Target, a bacterial muconolactone isomerase domain-containing protein: MPKTNGILTILSRKPSVNAEQIMKVMPAEIRATVKLYLEGKIQQWFMQADGGGVIFILNCKEVEEARGIIEGLPFSTESLVDEQYIPIGPLLPLGILLDDKKPE

Starting antibody Fv, with heavy (HC) and light (LC) chains each numbered sequentially: VH: EVKLLESGGGLVQPGGSLKLSCAASGFDFLLNSMNWVRQAPGKGLEWIGEIDPAGSTINYTPSLKDKFIISRDNAKNTLYLQMIKVRSEDTALYYCVREYFFLNIIVSWGQGTLVTVSA VL: QAVVTQESALTTSPGETVTLTCRSSTGAITNSNGANWVQEKPDHLFTGLIGGRNDRVPGVPARFSGSLIGDKAALTITGAQTEDEAIYFCALRYNDLLVFGGGTKLTVL

Here is the predicted structure of the unmutated complex.
């Protein structure tokens, strides 16, 4: 029974990396991420509002698969970011709201 | 070499219209948000607004929203400011300001173009 | 609405470390405000120094650094030089708005 239906991935700019390094690689990063989206590998993507990085929800069930995808991106190959991988799945406790009867 | 060159300033009567231009070179215009900022004589800086790289999102200082129209022509690497029904308080140096998209970093300023509103 | 407040004037000497501060009327400044520091020299020559998450703009001397200290944003000049005499503006982002402070006149010697 799968309990994971996506991998939340947080890419954070390393403290030692300056903005010019990011902007130099940005065109290649955009192209690669658009390609992943069109291949169905990226479900959603977000910019962190504090400018610290980007967040993906990947269409995979294993962290190692997500790592393989992300480590192929230009920001990772240029060592510009740190990565966090968090397996995510349905919020199963919400199923309690579908119960018509409440124990006394 | 990064260059931002404003033009189109000059003398205009109250109630008139004026369109300012900013010619950009030396960087990838499509990777940058562009801003207009003004400085009235003896005053500080006032942010007028910003336009994203695609021109799809334009934000203004609320009190200035109906006075100015920001646009960009990405084929010509040019930023524009349309001034509508100008008043004497619109007399200022108007600056073209480059910002790294998504990083909130103001990186380049133009030299400014002077707009004088006088009867 | 939001008011960005800076010292009106500061004086330092060549070789000394000086810190300029920037305060938001809405509360503590965070990385979401993307505090920007801009230098104005005569005649209306504006140069970006610091922005985003305290990133130094390319070409800006290493003596300029940005930080968040307590509730404020700070610009520190470590080993001030006579050419650093200028007016320094802080700008804070509030979602879709950018708001400038009134500027700090820094006098060196």
């Amino acid at each position: 029974m799968p309990k994971t239906n996506g991998i939340l991935t947080i890419l954070s700019r390393k403290p030692s990396v300056n903005a010019e390094q990011i902007m130099k690689v940005m065109p290649a990063e955009i192209r690669a991420t658009v390609k992943l989206y069109l291949e169905g590998k990226i479900q959603q993507w977000f910019m962190q509002a504090d400018g610290g990085g980007v967040i993906f929800i990947l269409n995979c069930k294993e962290v190692e698969e997500a790592r393989g995808i992300i480590e192929g991106l230009p920001f990772s190959t240029e060592s510009l970011v740190d990565e966090q991988y968090i397996p995510i799945g349905p919020l199963l406790p919400l199923g309690i709201l579908l119960d018509d009867k409440k124990p006394e | 070499e990064v260059k931002l060159l404003e033009s189109g300033g000059g003398l205009v009567q109250p109630g008139g219209s004026l369109k300012l231009s900013c010619a950009a070179s030396g960087f990838d215009f499509l990777l940058n948000s562009m801003n207009w900022v003004r400085q009235a004589p003896g005053k500080g800086l006032e942010w007028i607004g910003e336009i994203d790289p695609a021109g799809s999102t334009i934000n203004y200082t609320p009190s200035l929203k109906d006075k100015f129209i920001i646009s960009r022509d990405n084929a010509k690497n040019t930023l524009y400011l349309q001034m509508i029904k100008v008043r004497s308080e619109d007399t200022a140096l108007y600056y073209c300001v480059r910002e790294y998209f998504f990083l909130n970093i103001i990186v380049s300023w133009g030299q400014g173009t002077l707009v004088t509103v006088s009867a | 609405q939001a008011v960005v407040t800076q010292e009106s004037a500061l004086t330092t000497s060549p070789g000394e470390t000086v810190t300029l501060t920037c305060r938001s009327s809405t509360g503590a400044i965070t990385n979401s405000n993307g505090a920007n520091w801009v230098q104005e020299k005569p005649d209306h020559l504006f140069t970006g120094l610091i922005g985003g998450r305290n990133d130094r703009v390319p070409g800006v001397p290493a003596r300029f650094s940005g930080s968040l200290i307590g509730d404020k944003a700070a610009l520190t000049i470590t080993g001030a030089q006579t050419e650093d005499e200028a007016i320094y503006f802080c700008a804070l982002r509030y979602n879709d708005l950018l708001v400038f402070g009134g500027g700090t006149k820094l006098t060196v010697l």

All complexes described here were modelled, and the binding outcomes drawn from them are predictions, not measurements.

## Round 1: LC R56->K

LC R56, in CDR-L2, had no steady target contact. The R56->K variant was predicted to bind about as tightly as its parent, the starting design. Lysine also made no steady contact, which probably explains the indifference, and it was not kept.

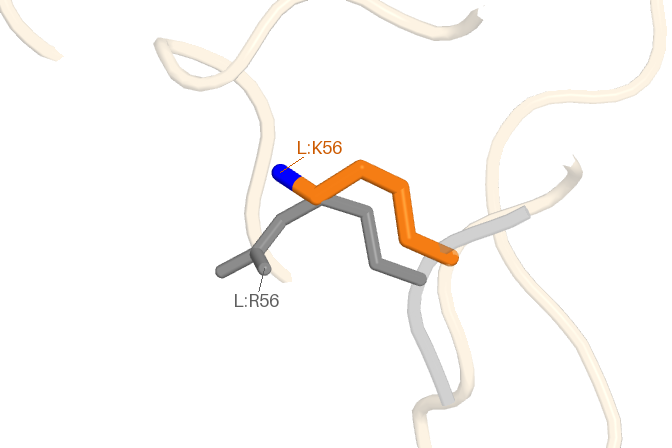
LC R56->K, with the old side chain gray and the new one orange; target residues, blue in other close-ups, are too distant to appear. These views use one predicted model apiece and draw its polar contacts as dashes; only those that persist from model to model count as bonds in the text.

## Round 2: HC Y100->A, LC D55->E

HC Y100 (CDR-H3) lay against target A19 and M23, while LC D55 (CDR-L2) formed a salt bridge with target R13 and touched A19. Adding Y100->A and D55->E was expected to weaken binding, and the parent stayed. Glutamate preserved both contacts, whereas alanine kept none, so losing the aromatic ring was the likelier cause.

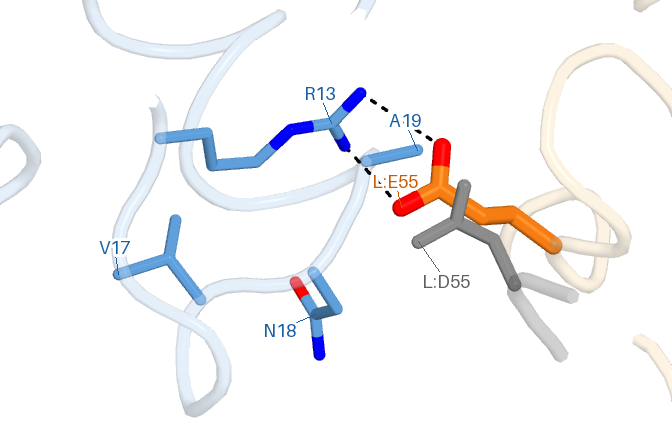
LC D55->E beside target R13, V17, N18 and A19.

## Round 3: LC L98->W

LC L98, in CDR-L3, did not consistently touch the target. With L98->W, predicted binding was about level with the parent, which was retained. Even the larger tryptophan found no steady contact, suggesting that this position lay outside the interface.

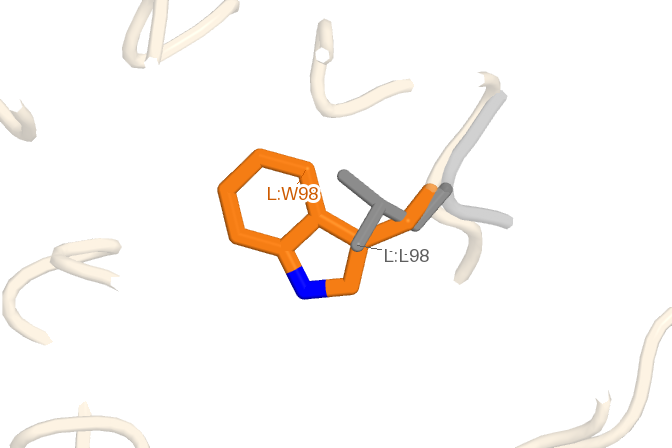
LC L98->W, with no target residue near enough to draw.

## Round 4: HC L31->V, HC L103->P

HC L31 (CDR-H1) rested on target P27, and HC L103 (CDR-H3) on target A19 and M23. Together, L31->V and L103->P weakened predicted binding and were dropped. Valine added target M23, but proline kept only A19. HC F102 gained contacts with target G51 and G53, and LC D55 a hydrogen bond to the target A19 backbone. These gains may not have offset the lost leucine packing or proline's constraint on the loop.

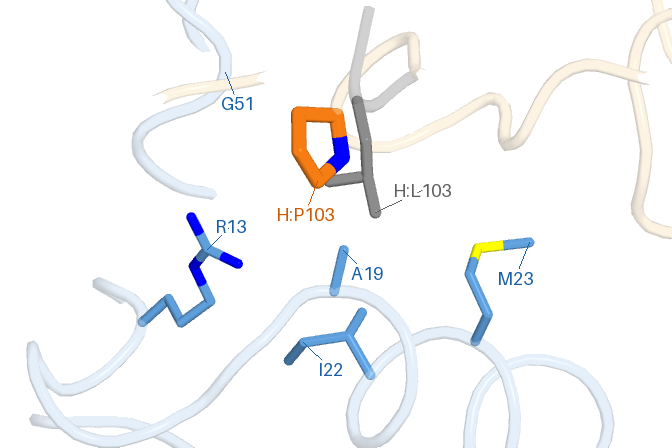
HC L103->P among target R13, A19, I22, M23 and G51.

## Round 5: HC F102->K, LC P58->M

HC F102 (CDR-H3) contacted target M47, and LC P58 (CDR-L2) target E20. With F102->K and P58->M, the modelled interaction lost strength, so the parent stood. Both contacts persisted, and HC Y100 gained a hydrogen bond to target E20, leaving the decline unexplained by contacts. A charged lysine may have suited the nonpolar methionine poorly.

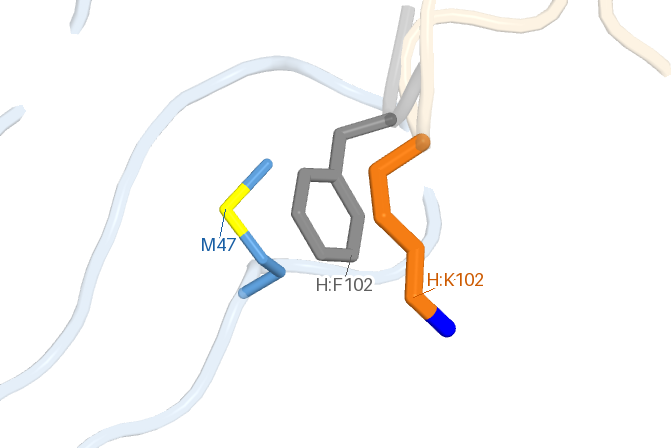
HC F102->K next to target M47.

## Round 6: LC S32->H, LC R53->Y

LC S32 (CDR-L1) touched target D50. LC R53 (CDR-L2) held the same loop residue through a salt bridge and a hydrogen bond to its backbone, and lay along target G51 and G52. The S32->H, R53->Y variant was predicted to bind less tightly and was discarded. Histidine still touched D50, and LC N31 gained a hydrogen bond to it, but tyrosine lost all of arginine's contacts, probably the main cost.

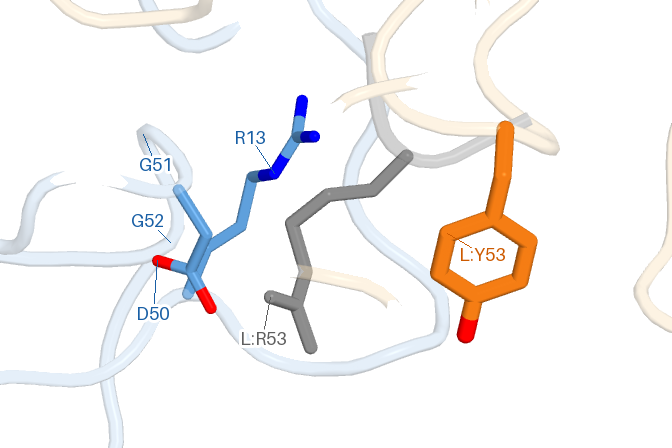
LC R53->Y near target R13, D50, G51 and G52.

## Round 7: HC L31->K, LC R53->P

HC L31 met target P27, and LC R53 gripped the target's D50–G52 loop. Introducing L31->K and R53->P was expected to make binding far weaker, and neither was kept. The variant could not be placed reliably on the target, so its contacts were unknown. Plausibly, proline removed the salt bridge while lysine brought charge to a nonpolar patch.

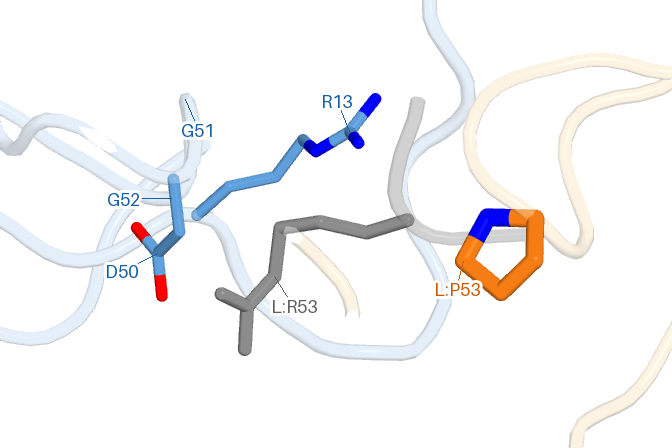
LC R53->P with target R13 and D50–G52.

## Round 8: HC L31->M, HC Y100->H

HC L31 reached only target P27, while HC Y100 covered target A19 and M23. With L31->M and Y100->H, the binder was predicted to be tighter and became the new parent. Methionine spanned target M26, P27 and I30, histidine retained M23, and LC P58 also reached M23. The flexible methionine probably fitted this hydrophobic helical surface better, although neither mutation was tested alone.

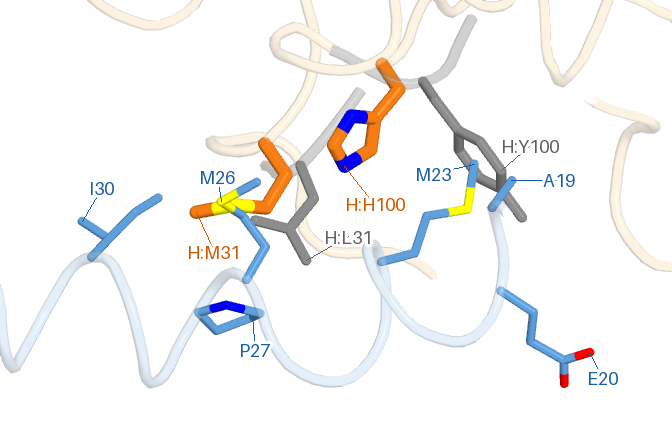
HC L31->M and HC Y100->H against target A19, E20, M23, M26, P27 and I30.

## Round 9: LC D55->E, LC P58->H

LC D55 paired with target R13 and touched A19, and LC P58 sat against target E20 and M23. D55->E with P58->H greatly weakened computed binding and was rejected. Glutamate kept its contacts, adding target N18 and a hydrogen bond to the A19 backbone, while histidine lost M23. Elsewhere, HC M31 gained target M23, HC L103 lost target I22, and LC R53 no longer sat near the like-charged target R13. Lost nonpolar packing may have mattered, but these mixed changes did not clearly explain so large a drop.

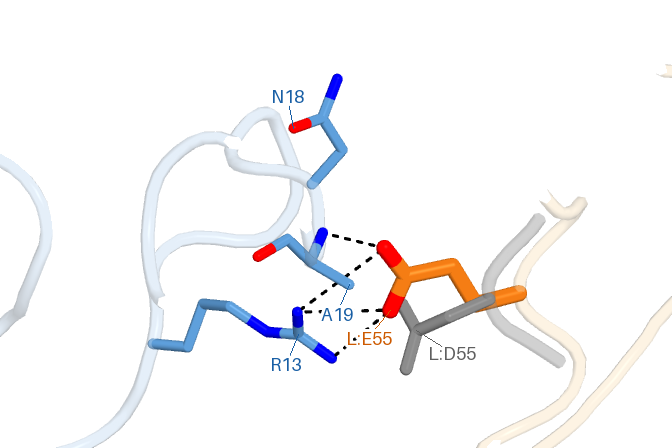
LC D55->E beside target R13, N18 and A19.

## Round 10: HC F102->M, HC L103->E

HC F102 nestled among target I22, M26, M47, G53 and V54, and HC L103 against target A19, I22 and M23. With F102->M and L103->E, the predicted interaction lost much of its strength, and the parent remained. No dependable binding arrangement emerged. Placing a carboxylate against hydrophobic residues was a likely penalty, possibly compounded by losing the ring.

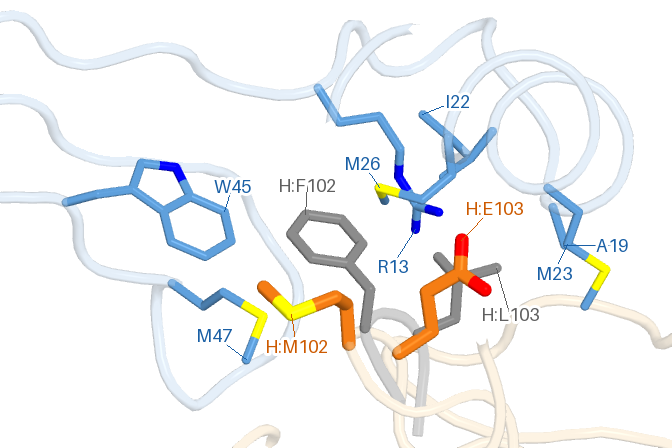
HC F102->M and HC L103->E, overlaid on the parent's pose, with target residues including A19, I22, M23, M26 and M47.

## Round 11: LC G34->F

LC G34, in CDR-L1, made no stable target contact. The G34->F variant was predicted to bind more tightly and became the parent. Phenylalanine lay against target D50 and G51. Because glycine leaves the backbone exposed at target G51, the ring probably found a flat surface to cover.

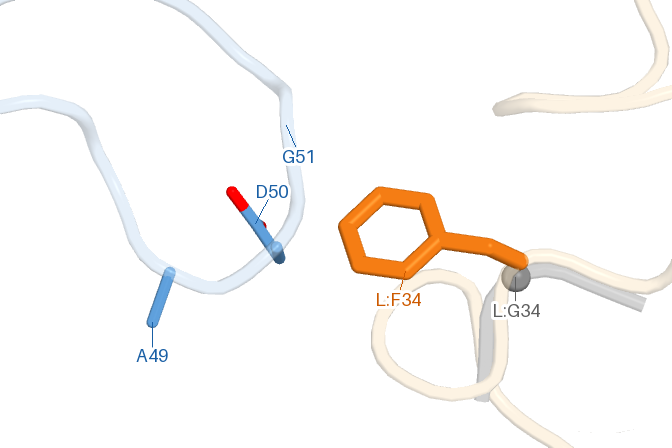
LC G34->F alongside target A49, D50 and G51.

## Round 12: HC F102->L, LC F34->Y

HC F102 touched target M26, I30 and M47, and LC F34 covered target D50 and G51. Adding F102->L and F34->Y was expected to loosen binding, so both phenylalanines stayed. Tyrosine kept its packing and added hydrogen bonds to the target A49 and G51 backbone, but leucine lost I30. The lost packing may have outweighed the new bonds, which must also compete with water.

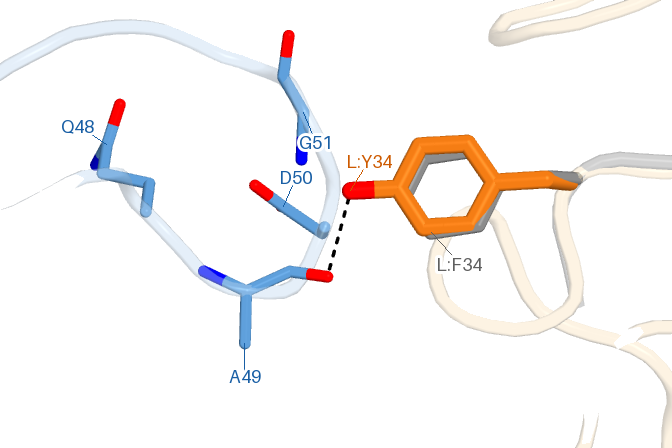
LC F34->Y beside target Q48, A49, D50 and G51.

## Round 13: LC N31->I, LC D55->G

LC N31 (CDR-L1) grazed target D50, while LC D55 engaged target R13 and A19. With N31->I and D55->G, the binder was predicted to be far looser and was set aside. Isoleucine remained peripheral, and glycine lost both contacts. LC R53 traded its hydrogen bond to the target D50 backbone for other contacts with target R13, Q48 and D50. LC F34 lost target G51, and HC M31 lost target P27. Removing the salt bridge and freeing the backbone probably unsettled the wider interface.

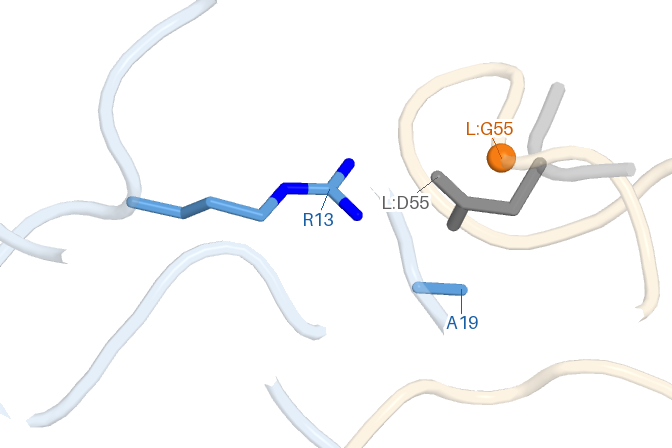
LC D55->G near target R13 and A19.

## Round 14: LC S32->P, LC P58->Q

LC S32 skimmed target A49 and D50, and LC P58 rested on target E20 and M23. S32->P with P58->Q sharply weakened predicted binding and was not adopted. The new proline contacted D50, while glutamine touched and hydrogen-bonded to E20 but lost M23. That loss, or loop shapes altered by adding one proline and removing another, may have been responsible.

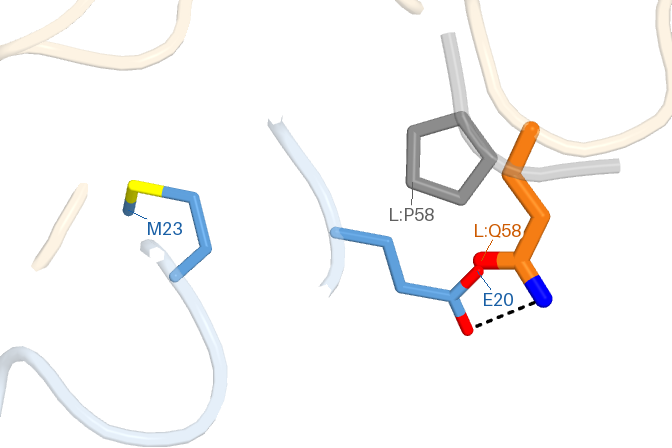
LC P58->Q with target E20 and M23.

## Round 15: LC R56->I, LC P58->F

LC R56 only brushed target A19, while LC P58 contacted target E20 and M23. With R56->I and P58->F, the modelled interaction fell far below that of the parent, which was kept. Isoleucine made no steady contact and phenylalanine touched only E20, although HC M31 gained M23. Proline's compact, rigid ring may have mattered more here than hydrophobic bulk.

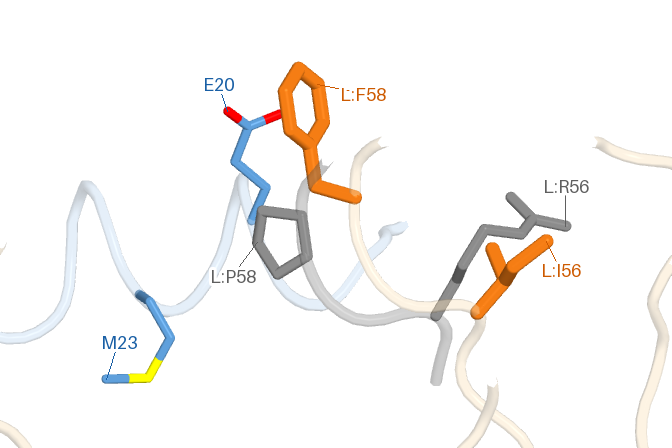
LC P58->F and LC R56->I with target E20 and M23.

## Round 16: HC H100->Y, HC V107->L

In CDR-H3, HC H100 lay against target M23, which HC V107 scarcely reached. The H100->Y, V107->L variant was predicted to form a tighter complex and became the parent. Both the restored tyrosine and the leucine pressed against M23. Leucine's extra reach probably helped enclose this methionine, though its contribution was not separated from tyrosine's.

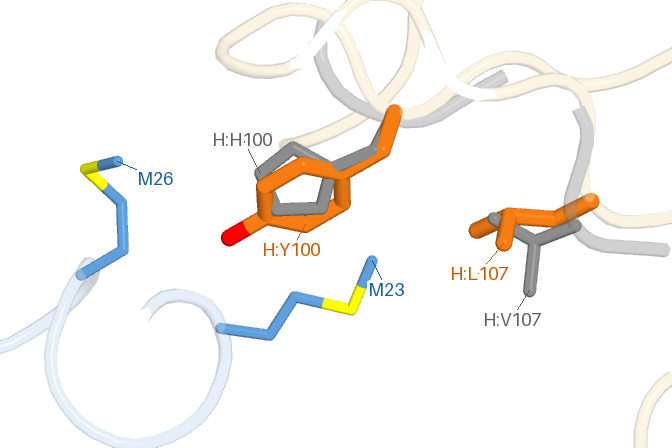
HC H100->Y and HC V107->L beside target M23 and M26.

## Round 17: HC I105->P

HC I105, in CDR-H3, made only glancing contact with target A19 and M23. Adding I105->P was expected to make binding much weaker, and it was dropped. Proline grazed only A19. HC L107 lost target M23, HC F102 shifted from target I30 to I22 and M23, and HC M31 gained M23. Proline probably reshaped the loop that positioned the main hydrophobic contacts.

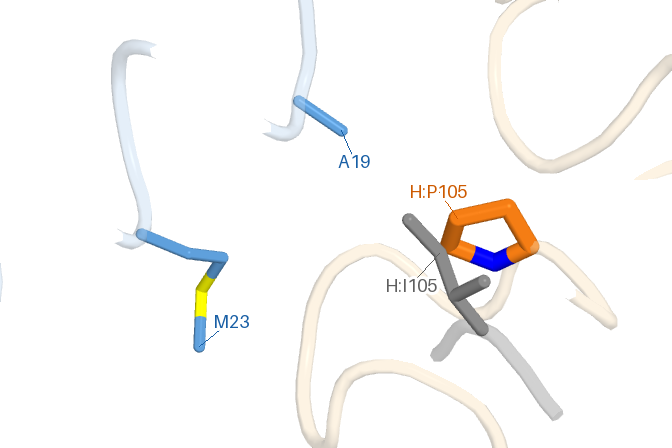
HC I105->P near target A19 and M23.

## Round 18: LC R53->M

LC R53 bound the side chain and backbone of target D50 and lay along G51 and G52. With R53->M, predicted binding was looser, and the parent was retained. Methionine made no steady contact. This single mutation suggested that a long side chain was insufficient without arginine's charge and hydrogen-bond donors.

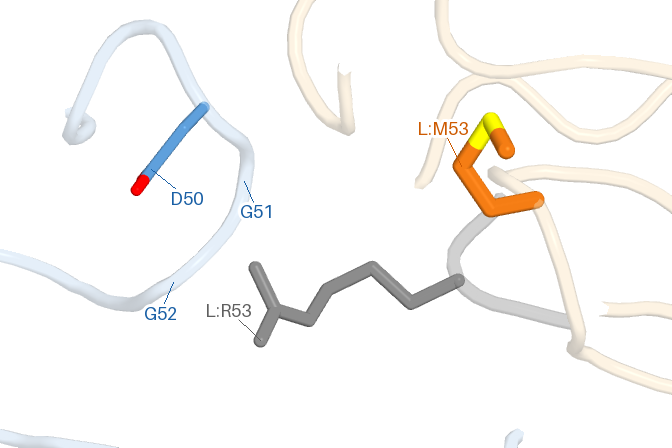
LC R53->M beside target D50, G51 and G52.

## Final design and target preferences

The best design came from round 16 and was predicted to bind far more tightly than the start. It carried HC L31->M, HC V107->L and LC G34->F, with HC position 100 back to tyrosine.

Final sequence: VH: EVKLLESGGGLVQPGGSLKLSCAASGFDFLMNSMNWVRQAPGKGLEWIGEIDPAGSTINYTPSLKDKFIISRDNAKNTLYLQMIKVRSEDTALYYCVREYFFLNIILSWGQGTLVTVSA VL: QAVVTQESALTTSPGETVTLTCRSSTGAITNSNFANWVQEKPDHLFTGLIGGRNDRVPGVPARFSGSLIGDKAALTITGAQTEDEAIYFCALRYNDLLVFGGGTKLTVL

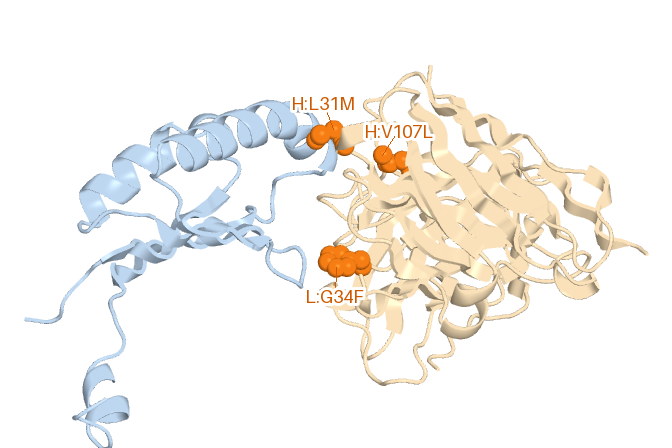
The final complex, with the target pale blue, the binder pale orange and side chains that differ from the start as orange spheres.

The predictions favored nonpolar HC side chains over the target's hydrophobic surface. A long, flexible HC M31 covered target M26, P27 and I30, and an aromatic HC F102 met target M26, I30 and M47. HC L103 lay on target A19, I22 and M23, with HC Y100 and L107 also surrounding M23.

On the LC, they favored complementary charges, with R53 facing target D50 and D55 facing target R13. They also favored an aromatic LC F34 over target D50 and G51, and a compact LC P58 beside target E20.

The changes to avoid, by these predictions, were charge at HC 31, 102 or 103, proline at HC 103 or 105, loss of the ring at HC 100 or 102, and replacement of LC R53, D55 or P58. Of these, only HC I105->P and LC R53->M were tested alone, so the rest remained inferences from paired mutations. Added hydrogen bonds repeatedly failed to rescue predicted binding when nonpolar packing or a salt bridge was lost.